# Antibody mutations against a bacterial coiled-coil protein

The target was the coiled coil domain-containing protein from Deltaproteobacteria bacterium: MLRKAYLKKLESRLEDWVDEISRIRGEAEKAKADMKITYREQLEVLRSRQERALERIRELRDAGAGNWGKFKSSAEGAVEDLKKAVEDAIAKLRKSA

The starting antibody Fv, numbered sequentially along each chain, was: VH: QVQLQESGPGLVKPSETLSLTCTVSGGWIRFYPWSWIRQPPGKGLEWIGYISSNGRTEYNPSLKSRVTISVDTSKKQFSLKLSSVTAADTAVYYCARDDYFGLQLVLYIWGQGTMVTVSS VL: QSALTQPASVSGSPGQSITISCTGTSSDVGSSSYVSWYQQHPGKAPKFMIYDVSKRPSGVSNRFSGSKSGNTASLTISGLQAEDEADYYCSSSSYSDKIAFGGGTKLTVL

In silico complex, binder last:
Amino acid sequence: MLRKAYLKKLESRLEDWVDEISRIRGEAEKAKADMKITYREQLEVLRSRQERALERIRELRDAGAGNWGKFKSSAEGAVEDLKKAVEDAIAKLRKSA
Amino acid sequence: QVQLQESGPGLVKPSETLSLTCTVSGGWIRFYPWSWIRQPPGKGLEWIGYISSNGRTEYNPSLKSRVTISVDTSKKQFSLKLSSVTAADTAVYYCARDDYFGLQLVLYIWGQGTMVTVSS
Amino acid sequence: QSALTQPASVSGSPGQSITISCTGTSSDVGSSSYVSWYQQHPGKAPKFMIYDVSKRPSGVSNRFSGSKSGNTASLTISGLQAEDEADYYCSSSSYSDKIAFGGGTKLTVL
């Protein structure tokens, strides 16, 4: 897979999880006051993971051929960590509901 | 690392349309909302509106009938059009990258601002 | 969203603490719960300082703290320094993502 095409695939995966975060934020606006605290805490974690994933993707975009594999693994890991954080947040929010 | 730069005419005639562009460098345009804010000389800040990452807009009700905000993701730019300007629209215009901190929408990263004067 | 009310000016001496108030109404959507603060030096863009009443983003000194009581949010600056001389704006956002600013407070460090 060409580097440029792989980057676009990885960015597309990130976009899917960012869309889920937006949906969670929409739910928080409708939630009861006591649940808003839990939503706020989870959304702060998700923002942190999103920012880390974006930084790793930027590093991959800027990487030279000799370091591509290392940066590819780091970016993939960060997107996977974001995925897990979103899934964990959804599970926690269901338990608290 | 992310930088925002406003550009556009510094002088606009009354009744015409004020048109500004914000160029985003060092970051991603697709993942954040983007705002325009203005500040008349010697006065306070006024939020104009934003465009979200999915293209949804929200505008200050006092300006809504005259404002259009748009984005060009390929150029990493977002734009402001303010129609039917008067001297009251003279201000420094800022663009900003918004962010959600928890549940709160904040104006996280600001451009340096550009002065627009509305005068004959 | 209604305008947020701030004093036009406050002053303090180096090393002292000062507080800037920001008053909304109980009918404002989220005004006291979703308050943020911005610092603006002359000729410069505002800088994001405080969100969610009392939380600091990374990189903001712990000399800046926020609180609320009733419909009034407060920004407290401890250990005043000359570079704290600036205009300070409180801001609120509604759940519909509309943003409103207070009128601003000029801080003078004497």

All structures were modelled and all effects on binding were predicted from those models, not measured.

Step 1. Heavy-chain Phe31Leu + Tyr32Gly was predicted to be harmless relative to the starting design, the first reference. In CDR-H1, Phe31 had packed against target Leu14, Glu15, Val18 and Leu54, while Tyr32 lay against Leu54 and hydrogen-bonded to Glu51. Without these rings the antibody bound differently in the model: Leu31 met target Leu43, Glu44 and Arg47, and the Gly32 backbone hydrogen-bonded to Arg47. The tie therefore said little about the original site, and the reference stood.

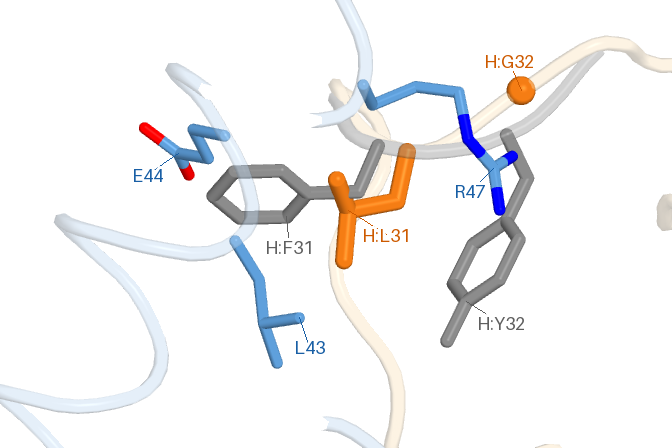
Heavy-chain Phe31Leu + Tyr32Gly by target Leu43, Glu44 and Arg47, with the old binder laid onto the new pose (old side chains gray, new orange, target residues blue). Each close-up shows one of several predicted models, with close polar atoms joined by dashes; the discussion ignores those that don't recur across predictions.

Step 2. Heavy-chain Arg97Lys + Gly102Trp underperformed badly in silico and was dropped. In CDR-H3, Arg97 had sat near the like-charged target Arg47, and Gly102 had grazed target Arg25, Arg40, Leu43 and Glu44. The variant could not be placed reliably. Lysine keeps the charge, so crowding by tryptophan was the more plausible cause, though neither mutation was tested alone.

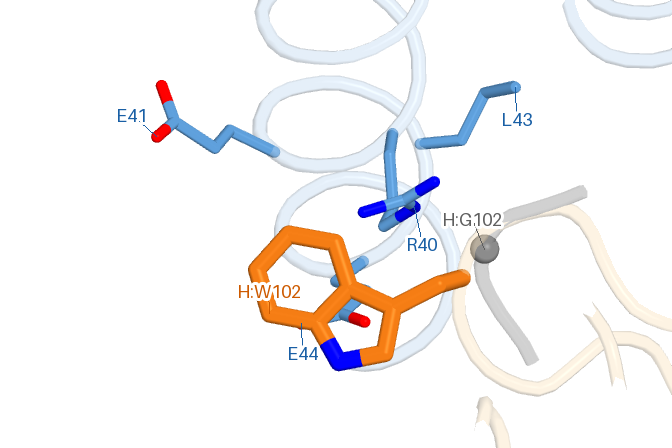
Heavy-chain Gly102Trp, laid onto the earlier pose, with target Arg40, Glu41, Leu43 and Glu44.

Step 3. Heavy-chain Phe31Leu + light-chain Tyr34Glu was expected to hurt severely, and the reference was kept. Leucine shrank the side chain covering target Leu14, Val18 and Leu54, while glutamate replaced a CDR-L1 ring that had only brushed target Lys36. No dependable complex emerged. Because Phe31Leu had been tolerated in step 1, albeit in another pose, it could not simply be blamed.

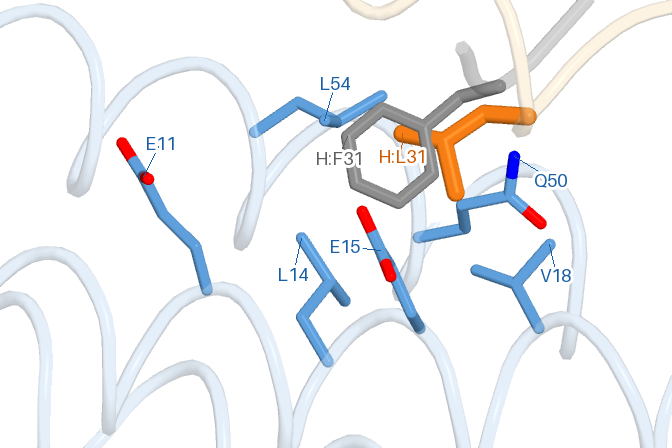
Heavy-chain Phe31Leu with target Leu14, Glu15, Val18 and Leu54.

Step 4. Heavy-chain Tyr32Val + light-chain Asp52Trp was predicted to be very harmful. Valine could not reproduce the tyrosine's hydrogen bond to target Glu51, and tryptophan removed the CDR-L2 carboxylate that had formed a salt bridge with target Arg40. Either loss, or the added bulk, might explain why no convincing pose was found. Both were discarded.

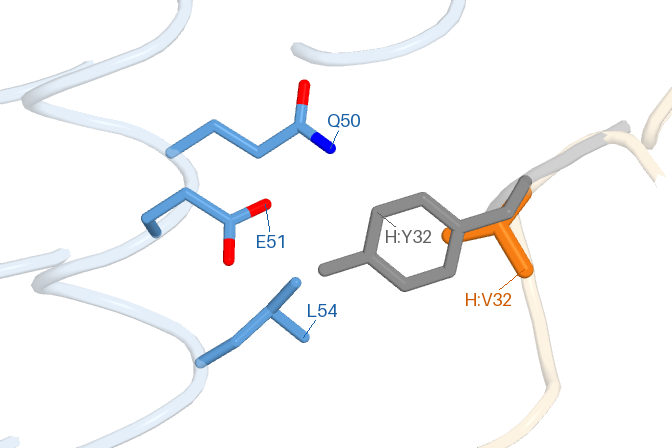
Heavy-chain Tyr32Val, laid onto the earlier pose, with target Gln50, Glu51 and Leu54.

Step 5. Light-chain Tyr51Trp + Tyr95Asp fell far short of the reference in silico and was set aside. Framework Tyr51 had lightly touched target Glu44, and Tyr95 in CDR-L3 had packed against target Glu29. Aspartate would bring a negative charge toward that glutamate, and tryptophan needs more room, but the variant's placement was too uncertain to confirm either problem.

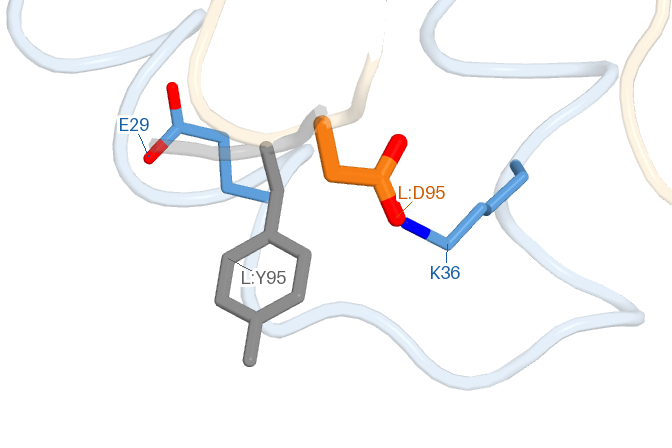
Light-chain Tyr95Asp with target Glu29 and Lys36.

Step 6. Heavy-chain Trp28Phe + light-chain Asp97Gln was expected to help and became the reference. Trp28 in CDR-H1 had rested on target Glu11, Leu54 and Ile57; the smaller ring kept the two hydrophobic partners and exchanged Glu11 for Arg58. In CDR-L3, Gln97 made no lasting contact but removed a negative charge near target Glu29, probably easing repulsion. Heavy-chain Arg30 gained a salt bridge to target Glu15, and Leu103 reached target Tyr39, while light-chain Lys55 lost its bridge to target Glu44. The credit could not be divided between the mutations.

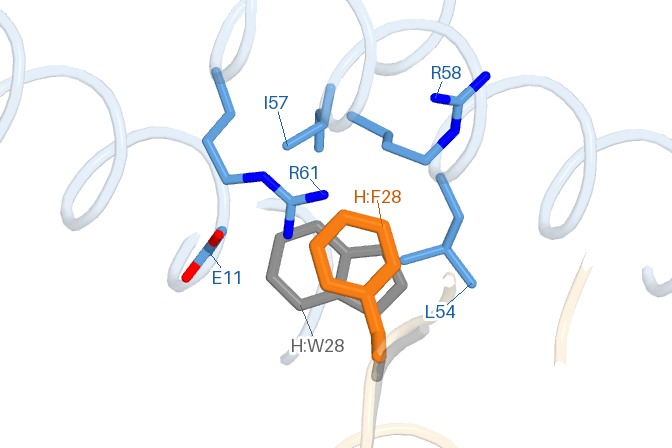
Heavy-chain Trp28Phe with target Glu11, Leu54, Ile57, Arg58 and Arg61.

Step 7. Heavy-chain Tyr32Phe + Leu103Pro underperformed the new reference in silico and was not retained. Phe32 still packed on target Leu54 but, lacking a hydroxyl, lost the bond to Glu51. In CDR-H3, Leu103 had spanned target Lys36, Tyr39 and Arg40, whereas proline met Arg40 and Leu43. The missing bond, the shorter reach or a stiffer loop may have contributed.

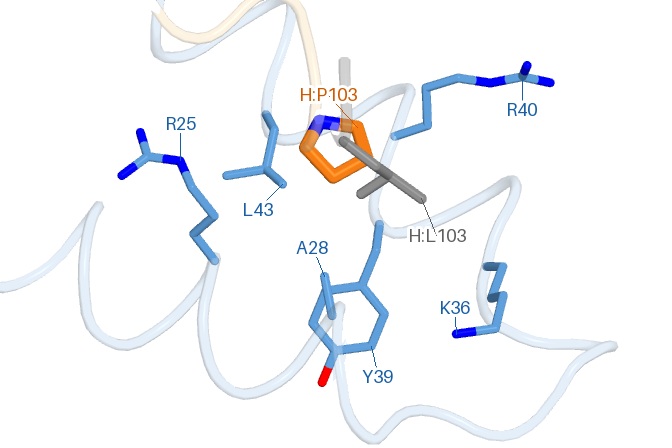
Heavy-chain Leu103Pro with target Lys36, Tyr39, Arg40 and Leu43.

Step 8. Heavy-chain Phe101Tyr + light-chain Tyr95Asn made no appreciable predicted difference, so the reference stayed. Tyr101 in CDR-H3 preserved the ring's packing on target Arg47 and added a hydrogen bond to it. Asn95 let go of target Glu29, which instead paired with light-chain Lys98, and heavy-chain Leu103 lost its packing on target Tyr39 and Arg40. Gains and losses may have cancelled.

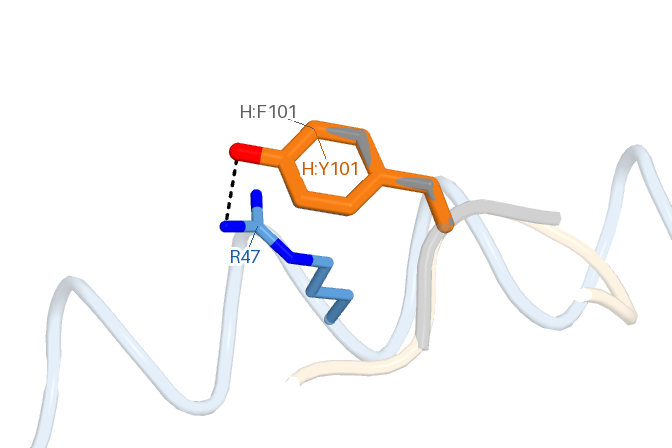
Heavy-chain Phe101Tyr with target Arg47.

Step 9. Heavy-chain Gly26Arg + light-chain Ser96Arg was predicted to be harmless, with no advantage to carry forward. Gly26 in CDR-H1 had skimmed target Arg58, and arginine placed a like charge beside it. Light-chain position 96 had no steady partner before or after. These positions seemed peripheral enough to accommodate long, flexible side chains.

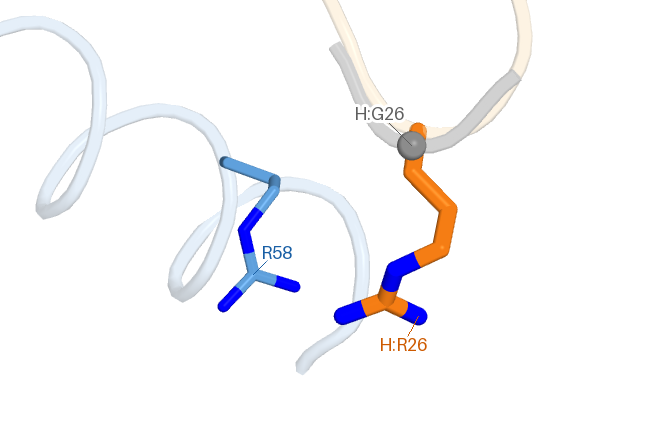
Heavy-chain Gly26Arg with target Arg58.

Step 10. Heavy-chain Arg97Ser + Gly102Asp was expected to hurt greatly and was rejected. Serine removed the positive charge near target Arg47, yet no trustworthy pose resulted. Aspartate added bulk and negative charge where glycine had lain close to target Arg40, Leu43 and Glu44. With step 2, this suggested little room at position 102, although Arg97 changed both times and might itself support the loop.

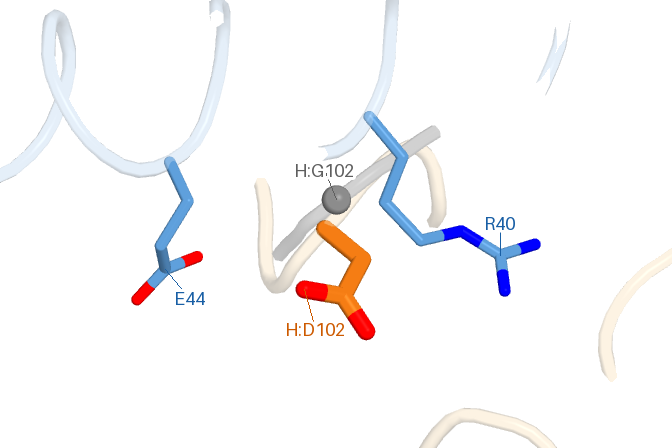
Heavy-chain Gly102Asp with target Arg40 and Glu44.

Step 11. Heavy-chain Gly27Tyr + Tyr100Gln was predicted to be strongly harmful, leaving the reference in place. Gly27 in CDR-H1 had just touched target Arg61, but tyrosine found no stable partner. In CDR-H3, Gln100 kept the packing on target Arg25 and added a hydrogen bond, while the pose shifted. These contacts did not explain so large a decline; lost glycine flexibility or the missing ring might have mattered.

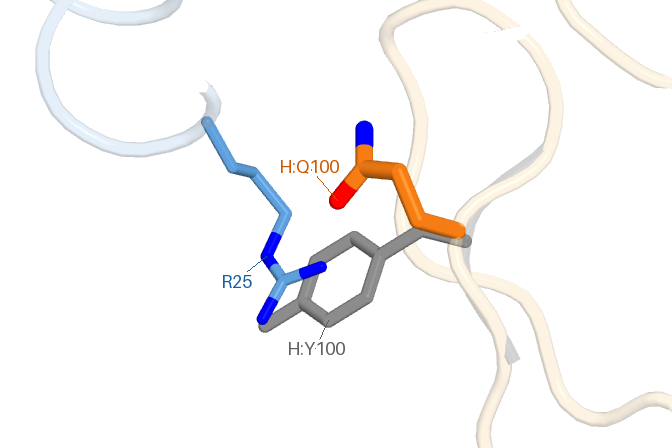
Heavy-chain Tyr100Gln with target Arg25.

Step 12. Heavy-chain Tyr100Val + Phe101Lys underperformed by a wide margin in silico and was abandoned. The two rings had packed against target Arg25 and Arg47, respectively. The antibody now adopted another pose, with Val100 on target Val18 and Lys101 hydrogen-bonded to target Ser22. Aromatic faces stack well with arginine, whereas lysine would repel it, which may explain the move.

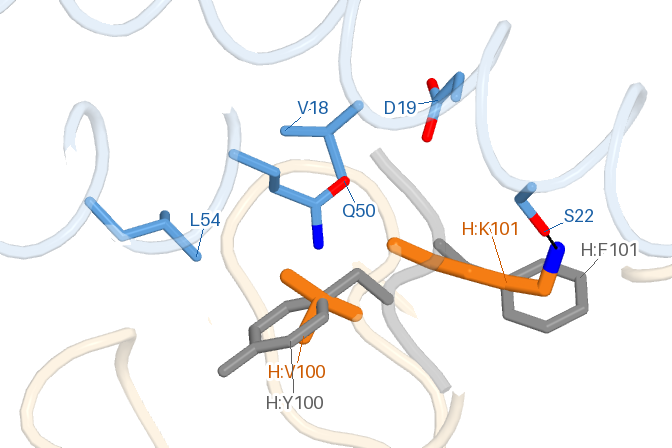
Heavy-chain Tyr100Val + Phe101Lys by target Val18 and Ser22, with the old binder laid onto the new pose.

Step 13. For heavy-chain Phe31Met + Asp99Ser, the prediction was substantial harm, and the reference held. Met31 retained the phenylalanine's partners, target Leu14, Glu15, Val18 and Leu54. In CDR-H3, Ser99 lost the aspartate's salt bridge and packing with target Arg47, though it also removed a like charge near target Glu51. The broken bridge was the likelier cause, but methionine may also have fitted less snugly.

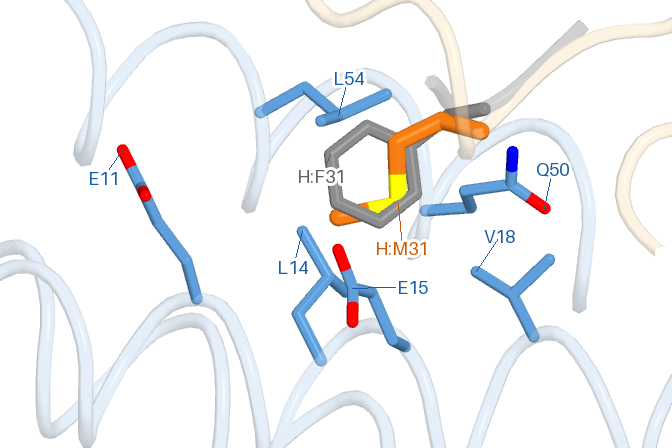
Heavy-chain Phe31Met with target Leu14, Glu15, Val18 and Leu54.

Step 14. Heavy-chain Tyr32His + light-chain Ser94Gly performed on a par with the reference in silico and was not adopted. His32 only grazed target Gln50, Glu51 and Leu54, and Gly94 in CDR-L3 lost a marginal contact with target Glu29. Heavy-chain Arg97 formed a salt bridge to target Glu51, perhaps compensating for the tyrosine's hydrogen bond, which thus appeared dispensable here.

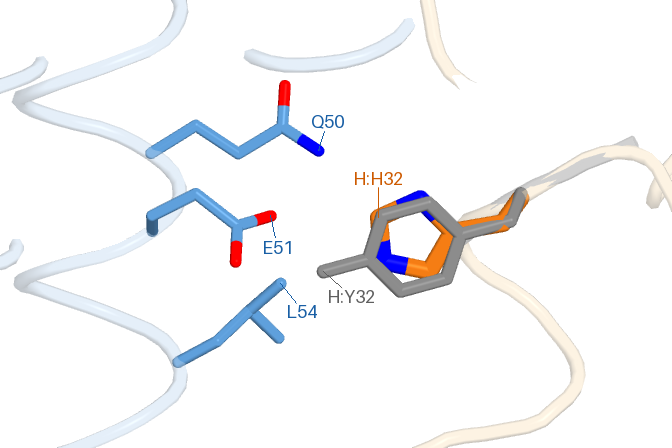
Heavy-chain Tyr32His with target Gln50, Glu51 and Leu54.

Step 15. Heavy-chain Arg30Lys + light-chain Lys55Thr outperformed the reference in silico and replaced it. Lys30 in CDR-H1 preserved the salt bridge to target Glu15. In CDR-L2, Lys55 had pressed a positive charge against target Arg40, whereas neutral threonine hydrogen-bonded to it. Target Glu44 gained contacts with the heavy-chain Gly102 backbone and light-chain Tyr51, and light-chain Ser96 bonded to target Glu29. Relief of repulsion was a plausible explanation, though the mutations were not separated.

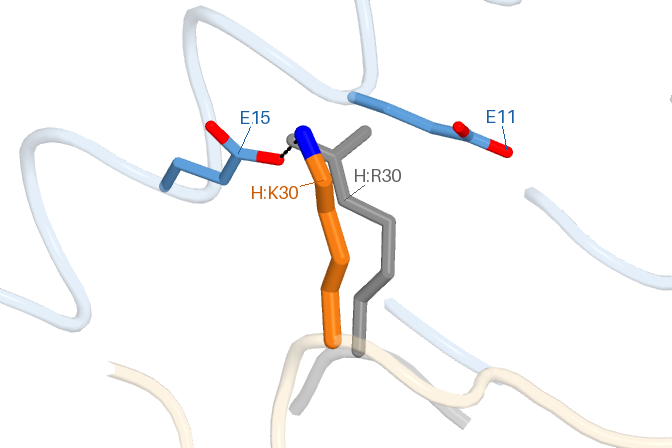
Heavy-chain Arg30Lys with target Glu11 and Glu15.

The best design carried heavy-chain Trp28Phe + Arg30Lys and light-chain Lys55Thr + Asp97Gln. It had a confidently modelled interface and was predicted to bind far better than the start.

Its sequence was: VH: QVQLQESGPGLVKPSETLSLTCTVSGGFIKFYPWSWIRQPPGKGLEWIGYISSNGRTEYNPSLKSRVTISVDTSKKQFSLKLSSVTAADTAVYYCARDDYFGLQLVLYIWGQGTMVTVSS VL: QSALTQPASVSGSPGQSITISCTGTSSDVGSSSYVSWYQQHPGKAPKFMIYDVSTRPSGVSNRFSGSKSGNTASLTISGLQAEDEADYYCSSSSYSQKIAFGGGTKLTVL

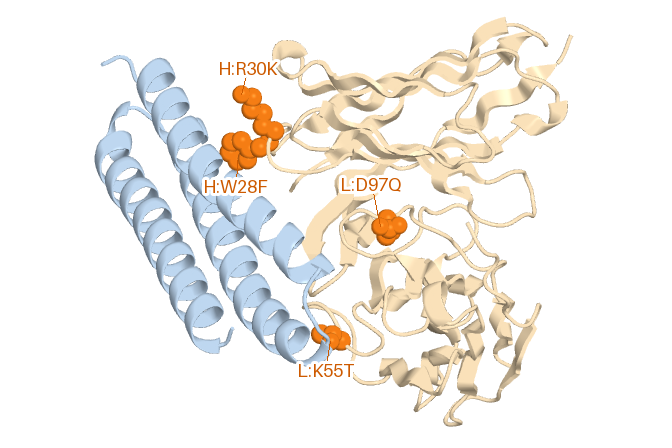
The final complex, with the target pale blue, the binder pale orange and the side chains that differ from the start as orange spheres.

The predictions favored hydrophobic cover for target Leu14, Val18, Leu54 and Ile57, supplied by heavy-chain Phe28, Phe31 and Tyr32, with a positive side chain at position 30 for target Glu15. The target's arginines were met by rings and carboxylates: heavy-chain Tyr100 on Arg25, heavy-chain Asp99 and an aromatic residue at 101 on Arg47, and light-chain Asp52 on Arg40, alongside heavy-chain Leu103. Neutral polar residues were favored at light-chain 55 and 97, in place of charges matching target Arg40 and Glu29. Light-chain Ser94, Tyr95 and Ser96 hydrogen-bonded to that glutamate, while target Glu44 was held by light-chain Tyr51 and the heavy-chain Gly102 backbone.

Because mutations came in pairs, the cautions were inferences. The predictions argued against replacing heavy-chain Gly102 together with Arg97, stripping the rings from heavy-chain 100 and 101, or removing the carboxylates that paired with target Arg40 and Arg47. Like charges were tolerated at some sites, as near target Arg58, but the designs that advanced had each shed one from the light chain while keeping the hydrophobic cover and both of those salt bridges.